# Reshaping a helical minibinder against HPr

The binder covered a largely helical surface of the phosphocarrier protein HPr from a Planctomycetaceae bacterium, where exposed hydrophobic side chains lay beside charged residues and a loop near the C-terminus.

Target sequence: MTAATQELPQGPGPLTARRRVVFTRASGLHLRPADQLVRRAAAFQADIWLEGPGGRASGKSLLDLMVLAAACGTMLEIEARGPDAEEAVAALAALIGTGFEASEEGGHYAR

Starting binder, 68 residues: SPEEELAIAIAEQKGYIERIIGALQEFYRVIKKTPSRGKKRFLINLYNYMERTLKKEIAFYKRLKAMQ

Predicted starting complex, target first:
Amino acid sequence: MTAATQELPQGPGPLTARRRVVFTRASGLHLRPADQLVRRAAAFQADIWLEGPGGRASGKSLLDLMVLAAACGTMLEIEARGPDAEEAVAALAALIGTGFEASEEGGHYAR
Amino acid sequence: SPEEELAIAIAEQKGYIERIIGALQEFYRVIKKTPSRGKKRFLINLYNYMERTLKKEIAFYKRLKAMQ
């Protein structure tokens, strides 16, 4: 087969990516950060999960993430499975690493 | 432009509110189906937190709308 078929999945199943991340209390997974994470995850085709002491949550479900956040997890693992799994993990890890501050530009308006 | 930035902020806030409402509706169903009293109490507390937050976010949305 030719190199032109680079779209083929690596190996026999969907691509899987994992990344350990650490939340601080300042960047904890409360409602607005959880919503930001869901919105970012929705941009990817992959299935995305976060796992920690409170259990396992879909990265695309605000409800699941809020239940996980209530466990006050400090170390979580992002797992993604699908054609853009590595990109998804990298994007979510970057969002968590910035402490969700990038979205605060729209917050110039007083709350 | 300032007008475009405000329009984006309004749209983003509206979407956020709608997602919270959807999550609360799902939460209500999950709470009703939860047999464990301890887990049910935990979920009710979380629901109440999200509902209080929703009220604040709606108030903010109204202020954004008033700015045009």

All structures and binding outcomes here came from computation, not measurement. Each variant was compared with the parent sequence, meaning the best design up to that point. Replacements always refer to the binder.

## F60Q and R63D

Together, F60Q and R63D were predicted to weaken binding. On the binder's second helix, F60 had rested against target Y109 and R111, while R63 hydrogen-bonded to the R111 backbone. Q60 only grazed Y109, and D63 made no lasting contact. Binder A9 also lost Y109, and binder E57 lost its salt bridge to R111, suggesting a looser hold on this loop.

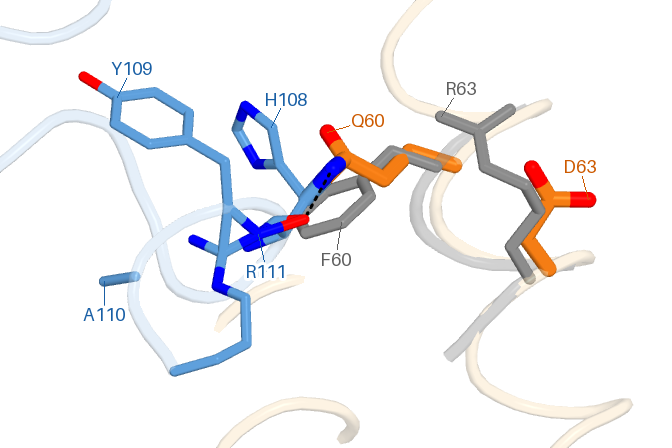
F60Q and R63D beside target H108, Y109, A110 and R111, with old side chains gray, new ones orange and target residues blue. In every panel, a dashed line is a polar contact in that particular model; the text counts only contacts that most of the models share.

## E26L and F42Y

With E26L and F42Y, predicted binding was essentially unchanged. E26, on the first helix, had leaned on target L63, which the leucine hardly reached. On the second helix, F42's contact with target A70 gave way to glancing tyrosine contacts with M66, V67 and A69. Binder E12 gained a salt bridge to target R39 and binder A23 reached L63, perhaps compensating. The parent sequence stayed.

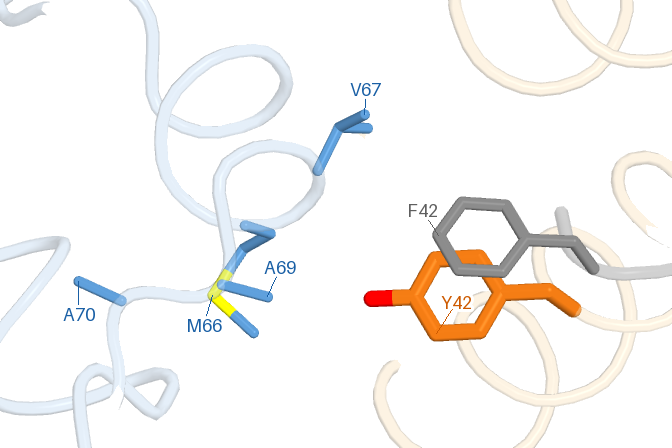
F42Y with target M66, V67, A69 and A70.

## Q13W and F60D

The variant carrying Q13W and F60D was predicted to bind more weakly. First-helix W13 lay against target G107 and H108, giving up glutamine's hydrogen bond to R32, while D60 kept neither of phenylalanine's loop contacts. Binder Y16 lost its hydrogen bond to the R32 backbone, and binder E57 its salt bridge to R111. These losses apparently outweighed new contacts from binder F27 and F42 to target V67 and A71.

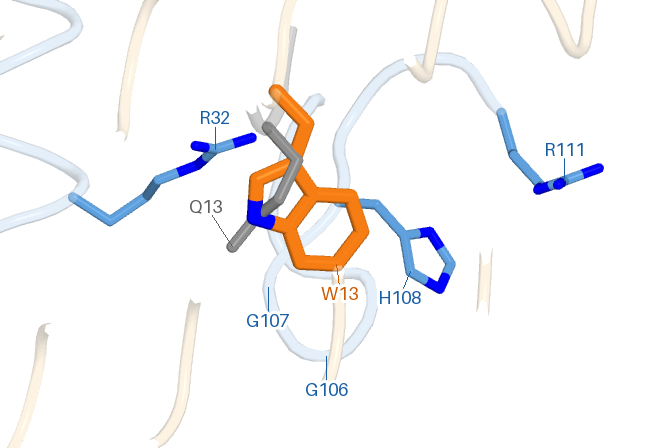
Q13W with target R32, G106, G107, H108 and R111.

## Y16F, E18D and V30K

Y16F, E18D and V30K, all on the first helix, were predicted to strengthen binding greatly. F16 kept tyrosine's contacts with target L31, R32 and D35 but lacked its hydrogen bond to the R32 backbone. Position 18 had no stable target contact before or after. K30 settled against target L63, which valine had only brushed, plausibly using the hydrocarbon part of its longer side chain. These modest changes did not fully explain the gain, and no replacement could be credited alone. All three entered the parent sequence.

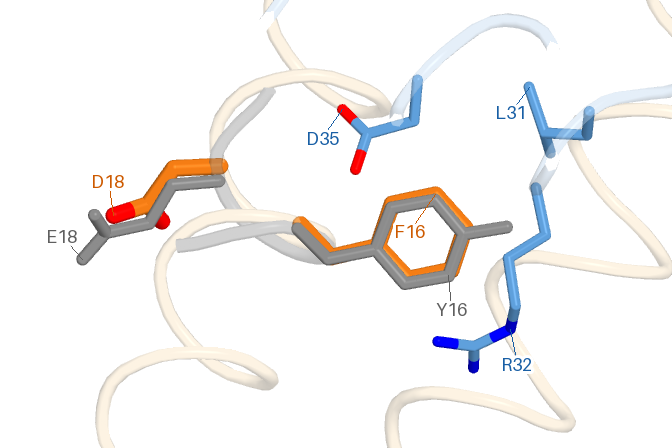
Y16F and E18D with target L31, R32 and D35.

## R19Q and F60T

After R19Q and F60T, predicted binding was sharply reduced, and the binder could not be placed reliably. First-helix R19 had formed a salt bridge with target D35 and lain against R39 despite their like charges. F60 had covered target Y109, A110 and R111. Glutamine lacks the charge and threonine the broad ring, so either loss could have mattered.

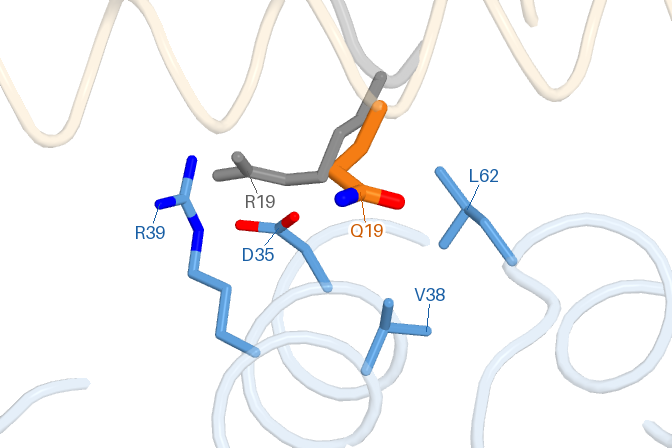
R19Q with target D35, V38, R39 and L62.

## E12D, F16L and R37G

Combining E12D, F16L and R37G was predicted to weaken binding. First-helix D12 formed a salt bridge with target R39, which glutamate had scarcely touched. However, L16 retained only D35 of phenylalanine's three partners, losing target L31 and R32. Second-helix position 37 had no persistent target contact either way, though glycine can destabilize a helix. The reduced coverage at 16 was a plausible cause.

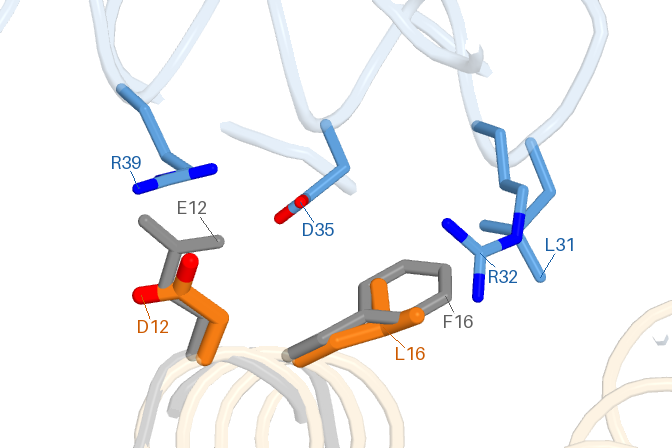
F16L and E12D with target L31, R32, D35 and R39.

## E26Y and F42I

E26Y with F42I gave a variant predicted to bind more weakly. Y26 touched target L63 as glutamate had, while I42 lost phenylalanine's faint contact with V67. Binder A23 let go of target L62, and binder M50 switched from target M66 to L31. Thinner coverage of the hydrophobic surface may have been responsible.

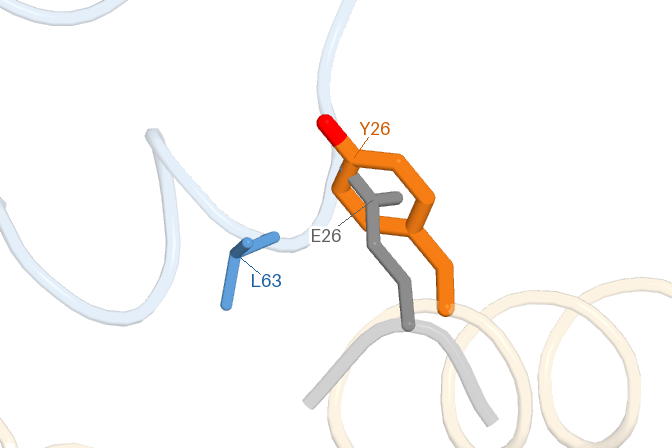
E26Y with target L63.

## L6V, F16W and F60V

The replacements L6V, F16W and F60V were predicted to weaken binding severely, and no trustworthy complex emerged. First-helix L6 and second-helix F60 had both touched target Y109, and valine shortened each. Tryptophan may also have been too bulky for F16's place against target L31, R32 and D35.

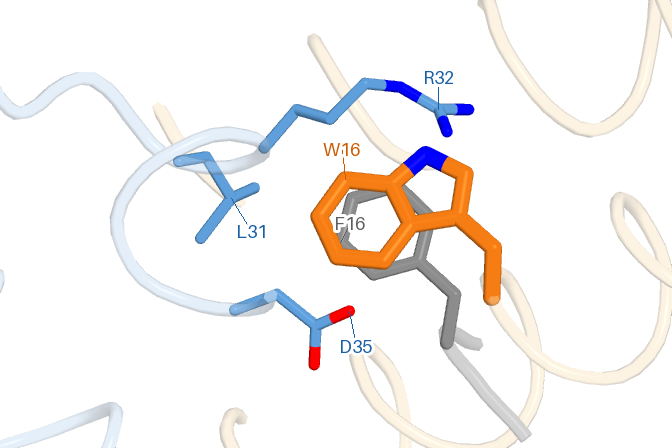
F16W with target L31, R32 and D35.

## F16L and R19K

With F16L and R19K, the binder was predicted to bind far more weakly, and its position became uncertain. Both original residues had contacted target D35. Leucine had already covered less surface at 16, and lysine keeps arginine's charge without its flat, multiply hydrogen-bonding tip. Even conservative changes may have been too much when made together here.

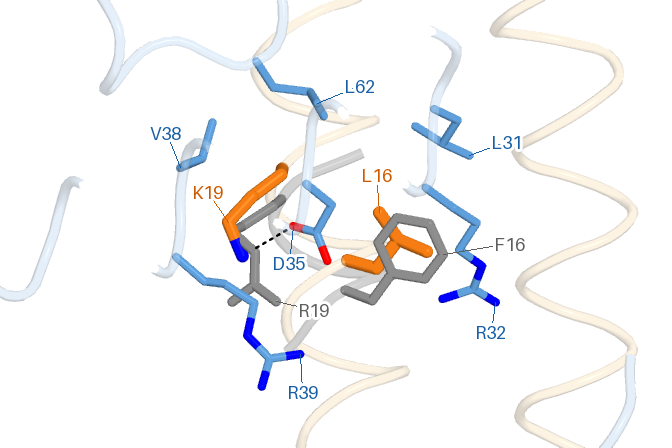
R19K and F16L with target L31, R32, D35, V38, R39 and L62.

## I20G, F27L and E57V

For I20G, F27L and E57V, predicted binding was greatly reduced, with no dependable binding mode. On the first helix, I20 had touched target L31 and F27 had touched L63, while second-helix E57 had paired with target R32. Glycine removed a hydrophobic side chain, leucine shrank another, and valine could not form the salt bridge. Their separate effects were unresolved.

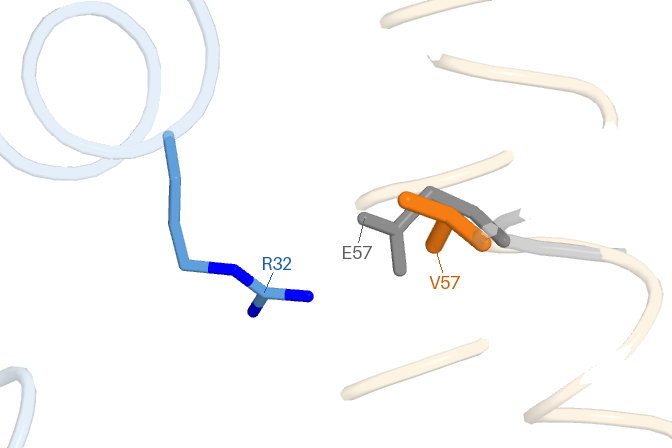
E57V with target R32, the variant overlaid on the parent's pose.

## I20T and M50R

I20T plus M50R was predicted to weaken binding. I20 had sat against target L31, and second-helix M50 against M66. The binder adopted a different pose, in which neither new residue held a target contact. A polar group and a charge probably suited this greasy surface poorly.

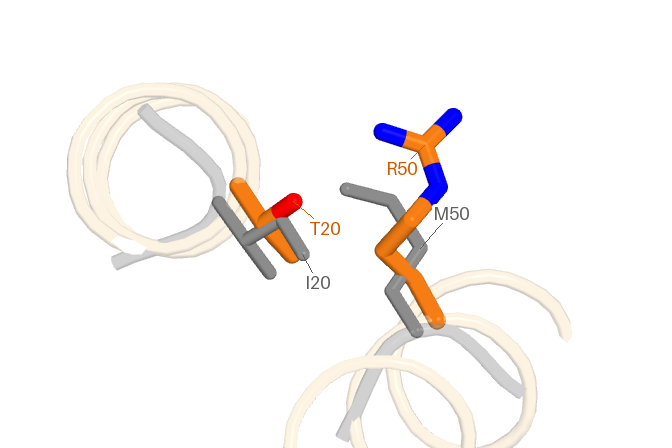
I20T and M50R, with the parent overlaid on the variant's pose.

## E12D and F27A

Pairing E12D with F27A improved predicted binding. D12 again turned a marginal contact with target R39 into a salt bridge, and A27 still touched target L63, so that contact did not require a ring. Binder M50 moved from target M66 to L31, and binder E26 came near the like-charged target D64. The salt bridge may have helped, although E12D had also appeared in a variant with weaker predicted binding and was never tried alone. Both replacements joined the parent sequence.

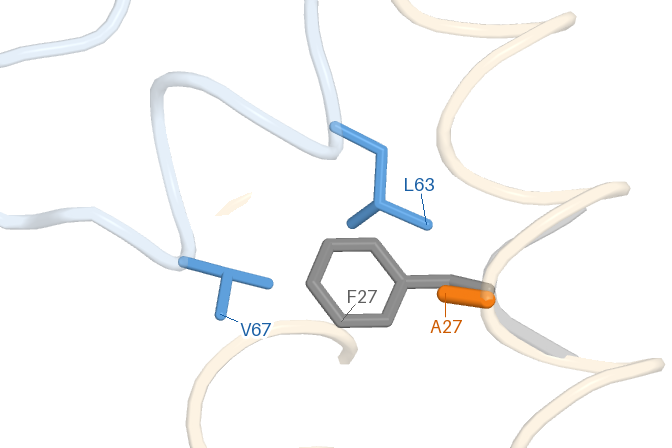
F27A with target L63 and V67.

## L6F and F16E

The L6F and F16E variant was predicted to bind much more weakly and could not be docked with confidence. L6 had touched target Y109, and F16 had spanned L31, R32 and D35. Glutamate removed the ring and would have put a negative charge near D35, making it a likely culprit.

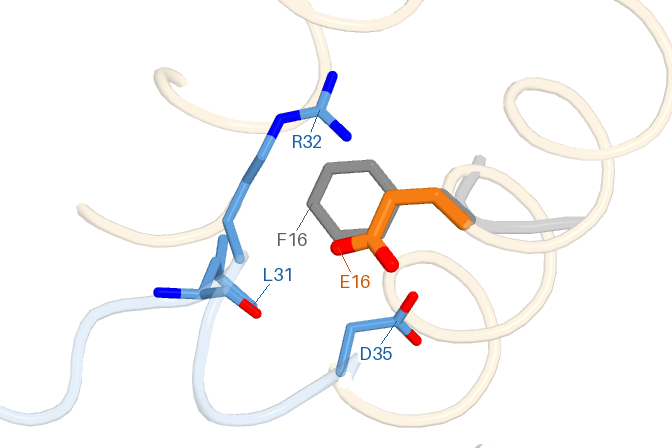
F16E with target L31, R32 and D35, the variant overlaid on the parent's pose.

## D18L, F42R and F60R

Introducing D18L, F42R and F60R was predicted to weaken binding drastically. Position 18 still had no regular target partner. F42 had touched target V67 and F60 had touched A110, but the binder shifted to another pose where neither arginine engaged the target. Charged groups were probably poor substitutes at these nonpolar contacts.

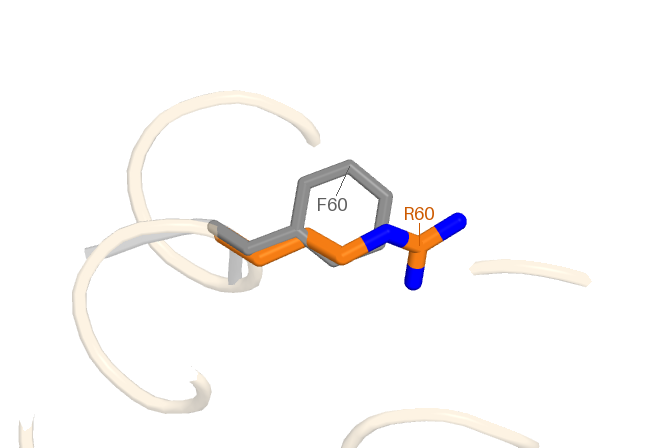
F60R, with the parent overlaid on the variant's pose.

## L6F and A9M

L6F and A9M left predicted binding about the same, so the parent sequence was retained. Both first-helix positions had touched target Y109, and neither larger residue kept that contact, suggesting it contributed little. Tolerance of L6F here also pointed toward F16E as the cause of the earlier loss.

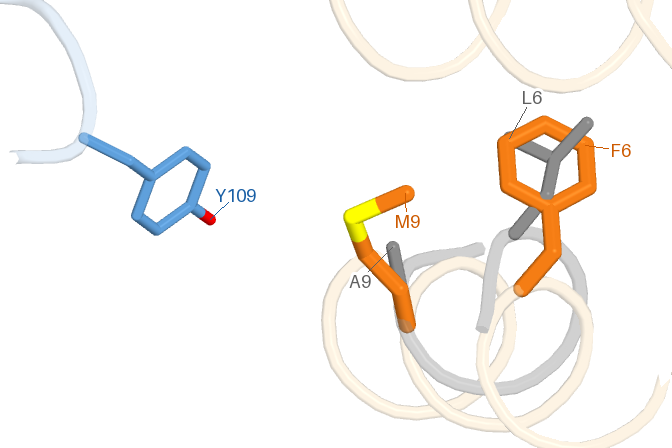
L6F and A9M with target Y109.

## F16N and L46V

With F16N and L46V, predicted binding was heavily reduced, and no credible arrangement was found. Small, polar asparagine replaced the ring against target L31, R32 and D35. Valine shortened second-helix L46, which had reached target M66 and V67. Both presumably removed hydrophobic contact.

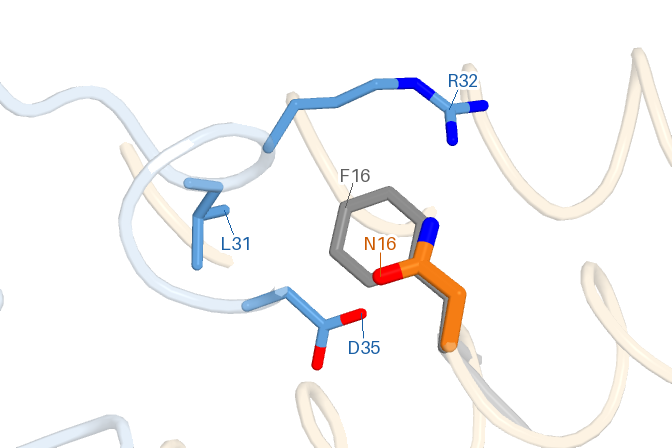
F16N with target L31, R32 and D35, the variant overlaid on the parent's pose.

## What this target wants from a binder

The best design carried E12D, Y16F, E18D, F27A and V30K. It was predicted to bind far more tightly than the start, with a confidently modelled interface.

Final sequence: SPEEELAIAIADQKGFIDRIIGALQEAYRKIKKTPSRGKKRFLINLYNYMERTLKKEIAFYKRLKAMQ

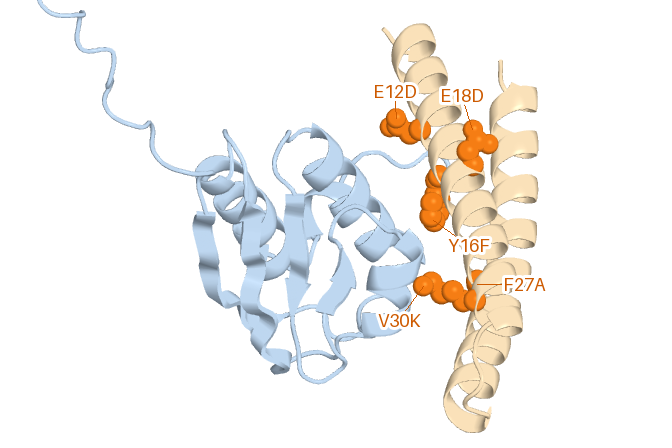
The final complex, with the target pale blue, the binder pale orange and side chains differing from the start as orange spheres.

Replacements always came in groups, so single-position preferences remained inferences. The predictions favored phenylalanine at binder position 16, against target L31, R32 and D35; variants with leucine, tryptophan, glutamate or asparagine there all fared worse. Around it they favored complementary polar partners: binder D12 for target R39, R19 for D35, and Q13 and E57 for R32.

They also favored nonpolar cover, with binder I20, Y49, M50 and T53 over target L31, and F42 and L46 along the M66 and V67 surface. Target L63 accepted small alanines at 23 and 27, flanked by E26 and K30. At the C-terminal loop, binder F60 appeared worth keeping, since every variant that replaced it lost predicted binding, whereas contacts from positions 6 and 9 seemed dispensable.

The changes to avoid, by these predictions, were shrinking the hydrophobic side chains at 16, 20, 46 and 60, placing charges at 42, 50 or 60, and giving up the salt bridges to target D35 and R32.